The target is ribosome-binding factor A from Lentisphaerota.

Target sequence: MKNYSRLDRINELLRREIADLLERMDFHLDNCLVTVSEVVASPDLRHAKVYISILGGKQMSQKEKVLHFMETHRHHLQTKIAKDIIMKYTPVLEFVIDDSIEKGDRVLSIISEMEKEQK

Starting nanobody, numbered sequentially along its chain: EVQVVESGGGLVQPGGSLRLSCAASGFGSGSSIELMGWYRQAPGNQHERVAIIARRGRTLYPDSVKGRFTISRDNAKNTGYLQMNSLKSEDTAVYYCATFIYHAGVRLQIYWGQGTQVTVSS

Predicted starting complex, target first:
């Protein structure tokens, strides 16, 4: 088993656990859906960056609400992770907004319109 | 090689109903579908998201279809469904299924189906 392969498996386990916890905690924003697009834990498992995607959210206030909610519940999430996943350390979570999923949808729409115009 | 296949489009009268299906395959046991969604594009219009469903069933709909469209998913079959009721001429479009798949060691990726035509006409 390769060292980076083990870390990849831990990242996937963390991502799934965090995503499931957020969905169960009923994190509602009007007309938005929040999901986790990636988790990147440090090799020593003391820290993890959690990349959060917001679908439908276009306003800065929605991004700020998501980050505030995540920071407010960081300890709760870390406690649940420690209970559900057996690891040497429970990482301290750092939350980052990831725009790539929403931007990807827009790119596909633009390309489709350009192809029609070229006919 | 991820494949996403839509079915269930067709011609229907105003007020009618259709049910679209979306089946995803071609990914390994270490991969998972986090979100399934339906998008539509009508001639002359931009691409519109009409429904999204998360792995545990949380949904998102725009006001244009809320109350008329219902998205669901069967996680065991990697299949999603869009029930479209009370259809209007404005719903005429090509409907695309999007699957948001997480591969181990790779961030969430979007895979699109080929599209299925829905036409609502008298």
């Amino acid at each position: 088993m390769k060292n980076y392969s083990r870390l990849d498996r831990i990242n996937e386990l963390l991502r799934r656990e965090i995503a499931d916890l957020l969905e169960r905690m009923d994190f509602h924003l009007d007309n938005c859906l929040v999901t986790v697009s990636e988790v990147v834990a440090s090799p020593d498992l003391r820290h993890a960056k959690v990349y959060i995607s917001i679908l439908g959210g276009k306003q800065m206030s929605q991004k700020e609400k998501v980050l505030h909610f995540m920071e407010t519940h960081r300890h709760h999430l870390q406690t649940k992770i420690a209970k559900d996943i057996i690891m040497k350390y429970t990482p301290v979570l750092e939350f980052v907004i990831d725009d790539s999923i929403e931007k990807g949808d827009r790119v596909l729409s633009i390309i489709s319109e350009m192809e029609k115009e070229q006919k | 090689e991820v494949q996403v296949v839509e079915s269930g489009g067709g011609l229907v009268q105003p007020g009618g109903s259709l049910r679209l299906s979306c089946a995803a395959s071609g990914f390994g046991s270490g991969s998972s579908i986090e979100l399934m969604g339906w998008y539509r594009q009508a001639p002359g219009n931009q691409h519109e998201r009409v429904a999204i469903i998360a792995r545990r069933g949380r949904t998102l709909y725009p006001d244009s279809v809320k109350g008329r469209f219902t998205i669901s998913r069967d996680n065991a079959k990697n299949t999603g469904y869009l029930q479209m009721n009370s259809l209007k001429s404005e719903d005429t479009a090509v409907y695309y299924c999007a699957t948001f798949i997480y591969h181990a060691g790779v961030r969430l990726q979007i895979y699109w189906g080929q599209g299925t035509q829905v036409t609502v006409s008298s």

Every structure and binding outcome here comes from computation, and none has been measured.

The first round puts lysine in place of the binder's Arg56, in CDR2, and isoleucine in place of Gly105, in CDR3. Arg56 rests on target Asp20, Glu23 and Arg24, with a backbone hydrogen bond to Glu23, while Gly105 grazes target Asp8. If these replacements were made, binding would probably be severely compromised. The complex can no longer be modelled reliably, and neither change can be blamed alone.

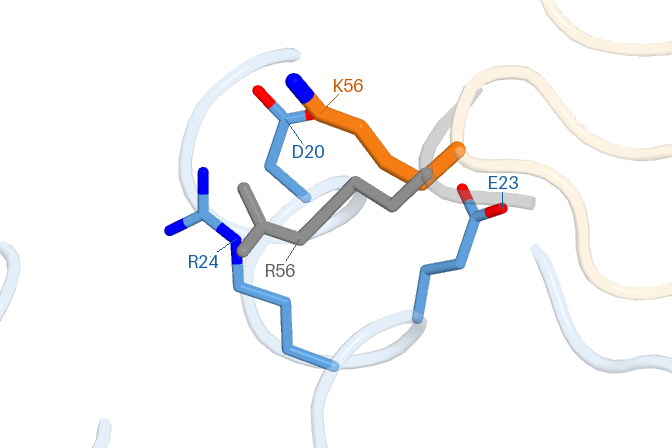
Lysine in place of Arg56 beside target Asp20, Glu23 and Arg24, with the old side chain gray, the new one orange and target residues blue. In every panel, a dashed line is a polar contact in that particular model; only those that persist from model to model count as bonds in the text.

The second round tries glutamine in place of Ile110, a CDR3 residue that only brushes target Ile101 and Asp105. In the prediction, this appears to have no appreciable effect on binding. Glutamine makes the same faint contacts, so there is probably little to gain or lose. The starting design remains the incumbent, the best so far.

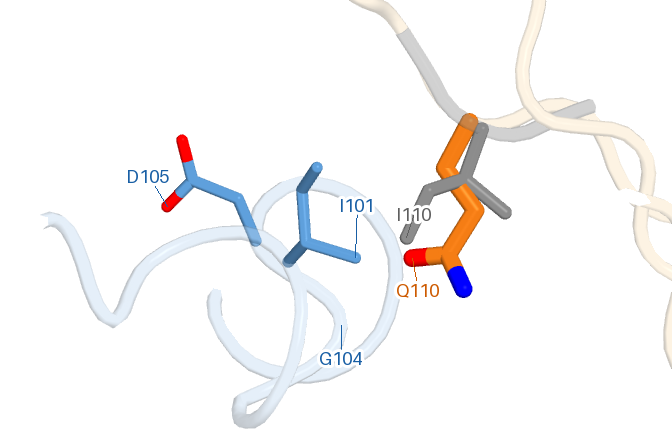
Glutamine in place of Ile110, with target Ile101, Gly104 and Asp105.

Next come methionine in place of Arg58 and serine in place of Arg107. In CDR2, Arg58 lies against target Glu23, forms a backbone hydrogen bond with it, and also bonds to the backbone of target Phe27 and Cys32. In CDR3, Arg107 forms salt bridges with target Glu38 and Asp98. With both replacements, the binder is predicted to grip far worse. No dependable bound arrangement emerges, possibly because these polar links are disrupted.

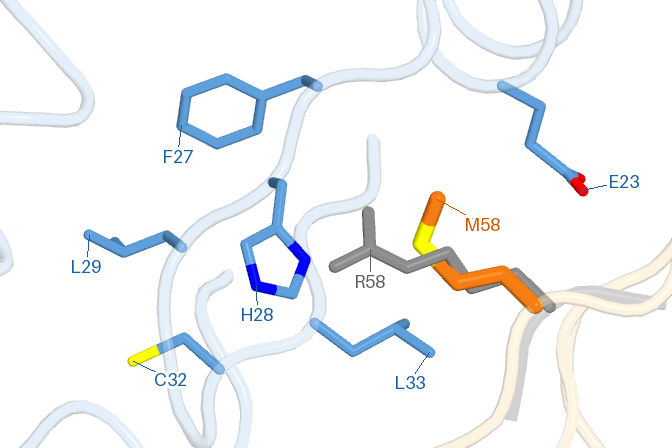
Methionine in place of Arg58, with target Glu23, Phe27, His28, Leu29, Cys32 and Leu33.

The fourth round puts valine in place of Leu35, which sits in CDR1 against target Leu33. Applied to the incumbent, this is predicted to be detrimental to binding. Valine touches target Leu33 and Leu55, but the binder shifts. Although it gains contacts nearby, its framework loses the Arg49 salt bridge and Tyr39 packing with target Asp105, and Trp112 leaves target Leu108. The shorter side chain may draw one patch closer at another's expense.

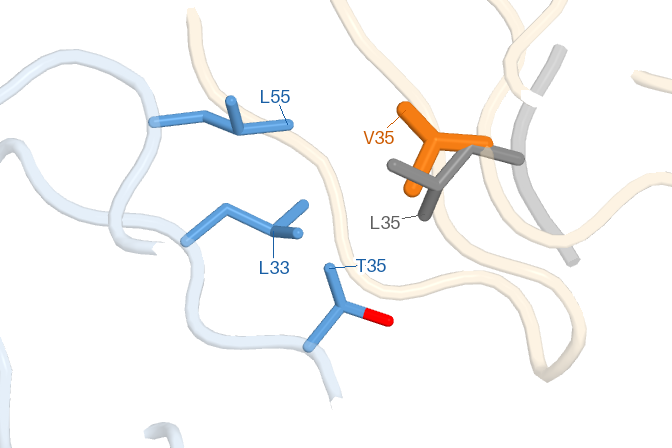
Valine in place of Leu35, with target Leu33, Thr35 and Leu55.

The fifth round tries histidine in place of Ile110, the residue skimming target Ile101 and Asp105. All told, this variant is expected to bind more weakly. Histidine settles against target Gly104, a contact that does not itself explain the decline. A rigid ring may fit here less easily than isoleucine or glutamine.

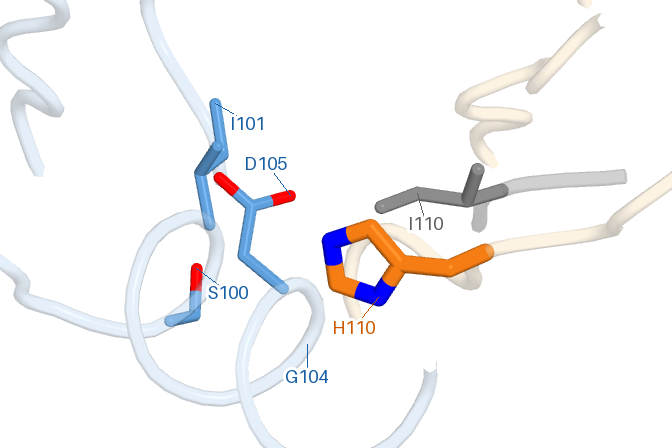
Histidine in place of Ile110, with target Ser100, Ile101, Gly104 and Asp105.

The sixth round puts proline in place of Ala54, a CDR2 residue in marginal contact with target Glu23 and Leu33. If this replacement were made, binding would probably be greatly compromised. The binder cannot be placed on the target with confidence. Proline restricts the backbone and lacks an amide hydrogen, so it may distort the loop that bonds to target Glu23.

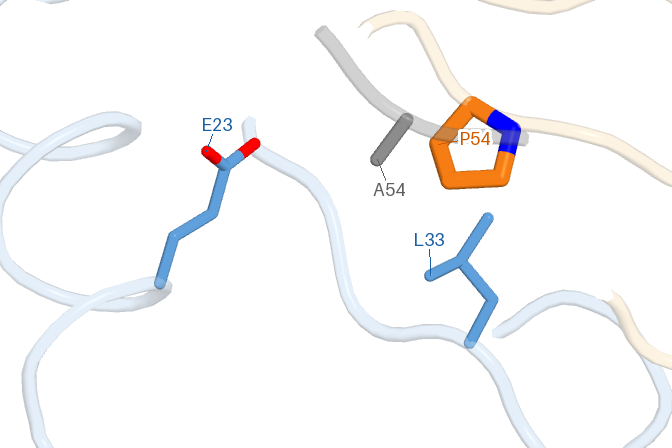
Proline in place of Ala54, with target Glu23 and Leu33.

The seventh round tries leucine in place of Arg56, whose contact with target Asp20, Glu23 and Arg24 brings its positive charge near that of Arg24. This appears to improve modelled binding. Leucine preserves the packing and the backbone hydrogen bond to Glu23, and binder Leu35 now reaches target Thr35. The likely benefit is relief of charge repulsion while the same surface stays covered. This variant becomes the incumbent.

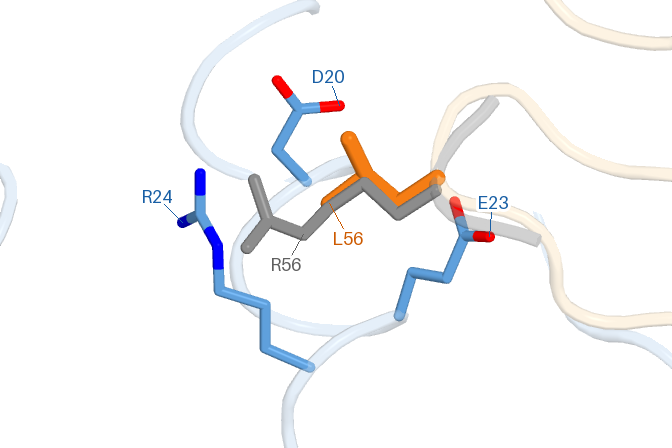
Leucine in place of Arg56, with target Asp20, Glu23 and Arg24.

The eighth round puts isoleucine in place of Tyr102, a CDR3 residue lying across target Glu12 and Arg15. With this replacement, the binder is predicted to grip worse. Isoleucine keeps Arg15 but loses Glu12, which suggests that the broad ring spans this stretch of helix better than a short, branched chain.

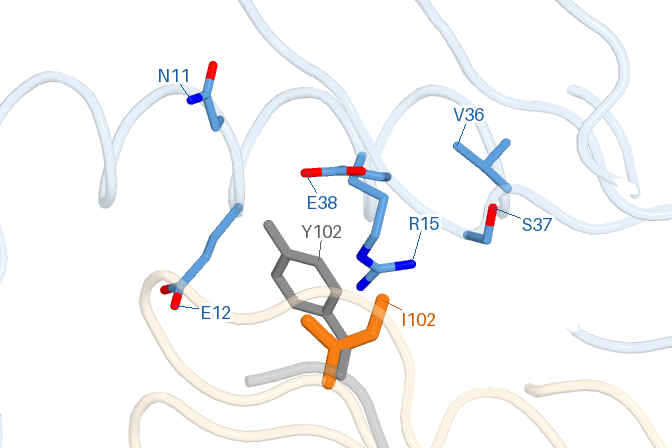
Isoleucine in place of Tyr102, with target Asn11, Glu12, Arg15, Val36, Ser37 and Glu38.

The ninth round combines leucine in place of Glu34 with lysine in place of Arg55. Glu34, in CDR1, forms a salt bridge with target Arg15. Arg55, in CDR2, forms one with target Asp20, leans on target Arg16 despite their like charge, and has a backbone hydrogen bond to target Glu23. Applied together, the changes are predicted to be highly detrimental to binding. No trustworthy complex results. Leucine cannot supply the salt bridge, a plausible cause, though lysine may contribute.

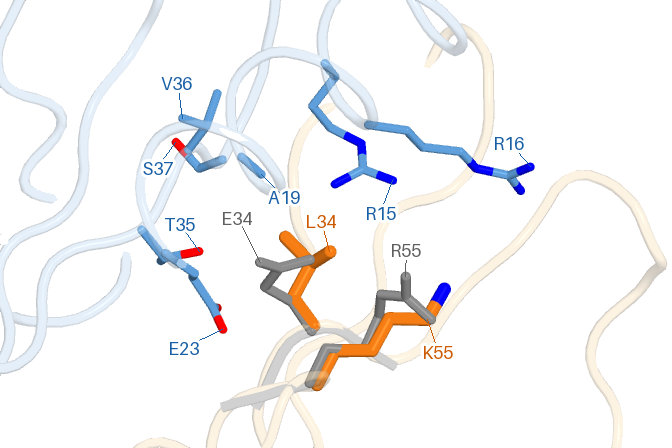
Lysine in place of Arg55 and leucine in place of Glu34, with target Arg15, Arg16, Ala19, Glu23, Thr35, Val36 and Ser37.

The tenth round pairs asparagine in place of Leu56, which covers target Asp20, Glu23 and Arg24, with tryptophan in place of Ala104, a CDR3 residue touching target Tyr4. All told, the variant is computed to bind far more weakly. Asparagine retains only the packing against Glu23. Tryptophan reaches target Tyr4, Arg9 and Glu12, but binder Ser32 loses its hydrogen bond to target Arg16, and binder Arg55 its packing there. Poorer coverage at position 56, excess bulk at 104, or both could be responsible.

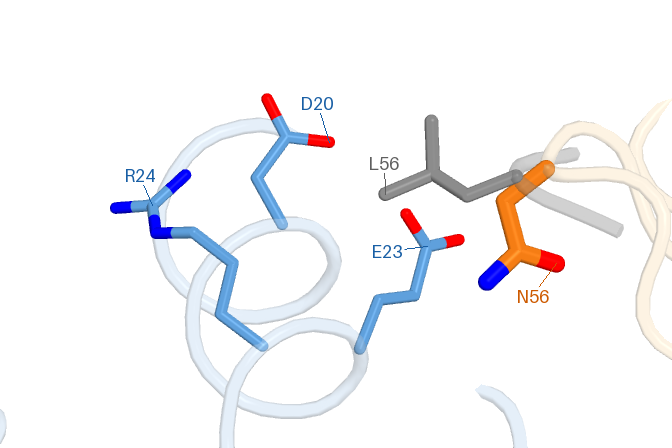
Asparagine in place of Leu56, with target Asp20, Glu23 and Arg24.

The eleventh round puts isoleucine in place of Leu60, which lies in CDR2 against target Asn31, Cys32 and Leu33, and glycine in place of Arg107, the partner of target Glu38 and Asp98. With both, the binder is predicted to grip about the same, and neither is kept. Isoleucine preserves leucine's contacts, while glycine gives up the salt bridges and merely grazes target Ser37. Those bridges may be dispensable, or offset by gains such as a hydrogen bond from binder Lys66 to target Asn31.

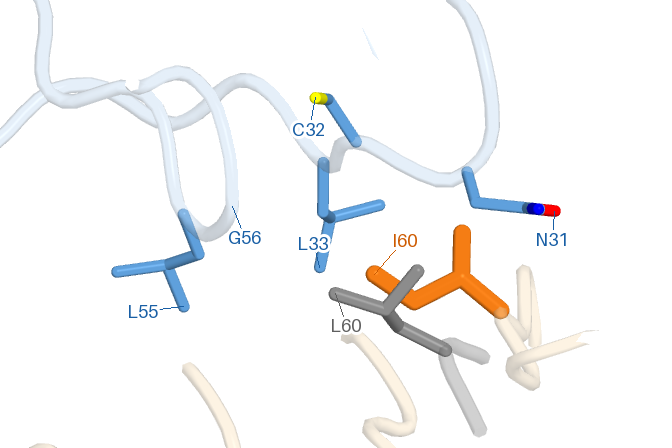
Isoleucine in place of Leu60, with target Asn31, Cys32, Leu33, Leu55 and Gly56.

The twelfth round tries lysine in place of Arg58, which engages target Glu23 and the Phe27 backbone, and tyrosine in place of Phe100, a CDR3 residue resting on target Ile101. Applied to the incumbent, the pair is predicted to be beneficial for binding. Lysine keeps the Glu23 contacts but drops the Phe27 bond. Tyrosine keeps Ile101 and adds a hydrogen bond to target Asp105, while binder Leu108 also closes on Ile101. The added hydroxyl may help, but the credit cannot be divided. Both replacements join Leu56 in the incumbent.

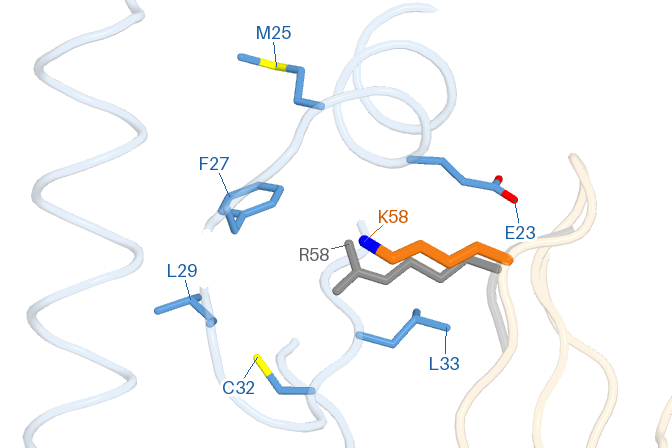
Lysine in place of Arg58, with target Glu23, Met25, Phe27, Leu29, Cys32 and Leu33.

The thirteenth round puts isoleucine in place of Ala104, the neighbour of target Tyr4. This appears to improve predicted binding. Isoleucine extends the contact to target Asp8 and Glu12, and new hydrogen bonds join binder Gln41 to target Ser112 and binder Arg107 to target Ser37. A medium-sized hydrophobic side chain probably fills space that alanine leaves open. The replacement is carried forward.

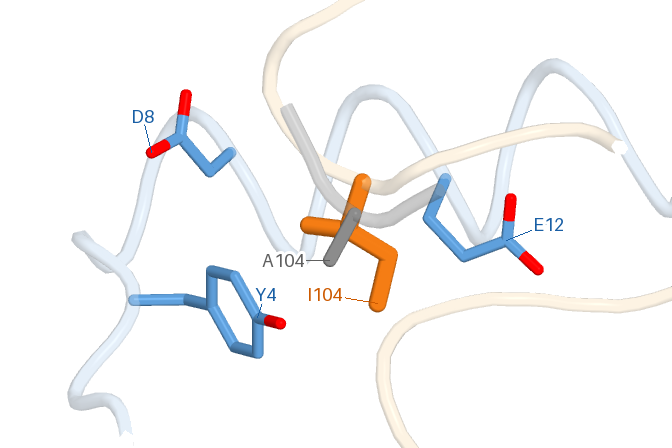
Isoleucine in place of Ala104, with target Tyr4, Asp8 and Glu12.

The fourteenth round tries threonine in place of Leu60, again beside target Asn31, Cys32 and Leu33. If this replacement were made, binding would probably be essentially untouched. Threonine still meets Cys32 and Leu33 and hydrogen-bonds to the Asn31 backbone. New polar links may balance lost packing, including that of binder Leu35 against target Leu33. The incumbent stands.

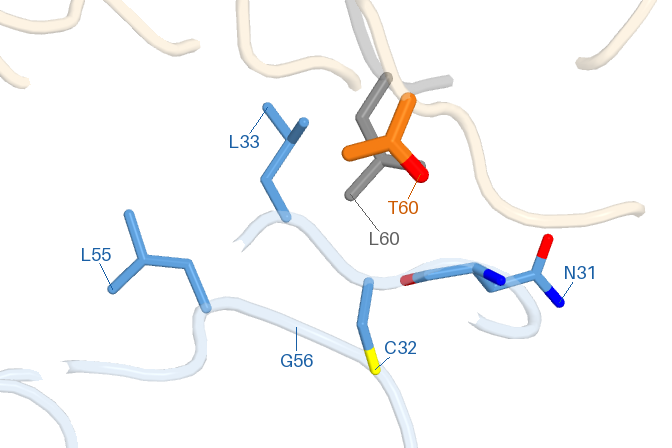
Threonine in place of Leu60, with target Asn31, Cys32, Leu33, Leu55 and Gly56.

The fifteenth round returns to valine in place of Leu35, which now touches target Leu33, Thr35 and Leu55. This appears to leave computed binding about the same, and leucine stays. Valine loses Thr35, but the framework losses of the fourth round do not recur. The cost of a replacement thus seems to depend on the surrounding design.

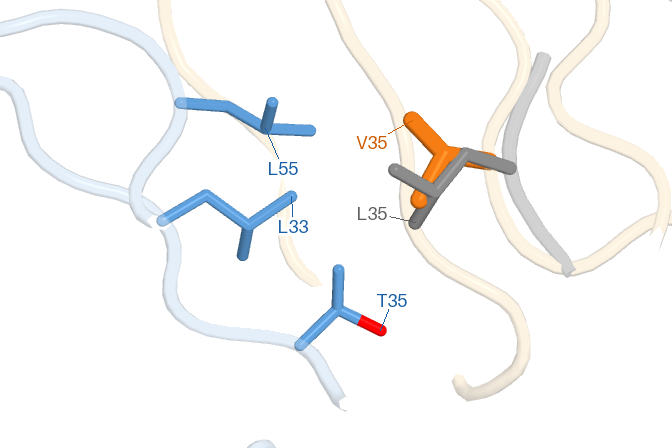
Valine in place of Leu35, with target Leu33, Thr35 and Leu55.

The sixteenth round puts valine in place of Ile33, a CDR1 residue with no persistent target contact. With it, the binder is expected to grip about the same. Valine also stays clear of the target, which probably explains the indifference, and it is not adopted.

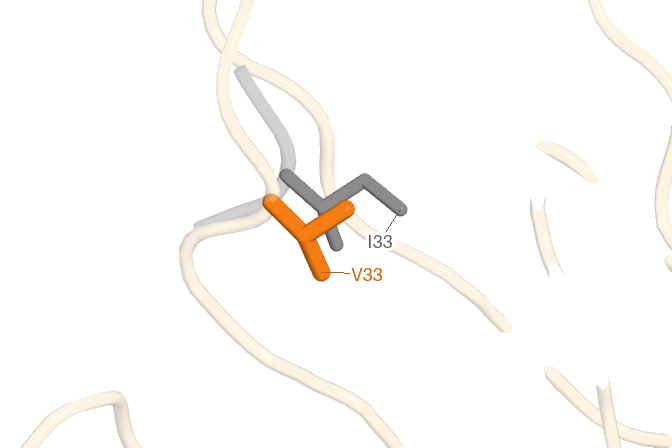
Valine in place of Ile33, with no target residue near enough to be drawn.

The best design overall is therefore that of the thirteenth round, carrying Leu56, Lys58, Tyr100 and Ile104. Its interface is confidently modelled, and it is predicted to bind far better than the starting nanobody.

Final sequence: EVQVVESGGGLVQPGGSLRLSCAASGFGSGSSIELMGWYRQAPGNQHERVAIIARLGKTLYPDSVKGRFTISRDNAKNTGYLQMNSLKSEDTAVYYCATYIYHIGVRLQIYWGQGTQVTVSS

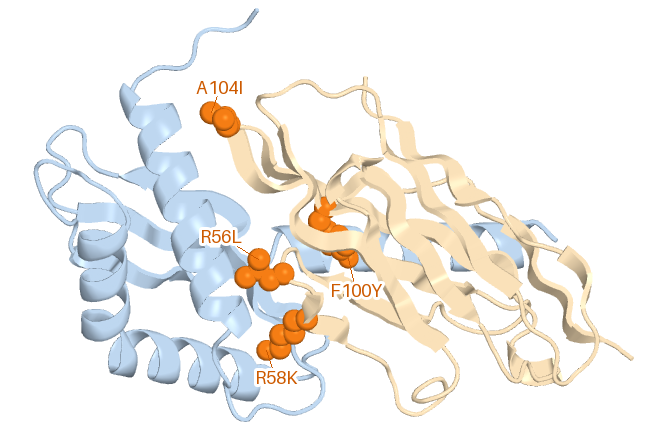
The final complex, with the target pale blue, the binder pale orange and the side chains that differ from the start as orange spheres.

The predictions favor a binder whose CDR2 residues 55 to 58 form backbone hydrogen bonds with target Glu23, with an uncharged leucine at 56 beside target Arg24 and a long, basic side chain at 58. In CDR3 they favor isoleucine at 104 against target Tyr4, Asp8 and Glu12, tyrosine at 102 across target Glu12 and Arg15, and an aromatic ring at 100 on target Ile101. The hydrogen bond from Tyr100 is absent from the final model, so its packing is the steadier feature. Around these positions, binder Glu34, Arg55 and Arg49 pair with target Arg15, Asp20 and Asp105 respectively, and binder Leu108 bonds backbone to backbone with target Ser37.

The predictions disfavor proline at binder position 54, isoleucine at 102, histidine at 110 and, in the starting design, valine at 35. Removing the charge at 34 or 58, or introducing lysine or asparagine at 56 or tryptophan at 104, warrants caution, although each fares badly alongside a second replacement that could be the cause. Binder positions 33 and 60 tolerate the modest changes tried, without predicted gain.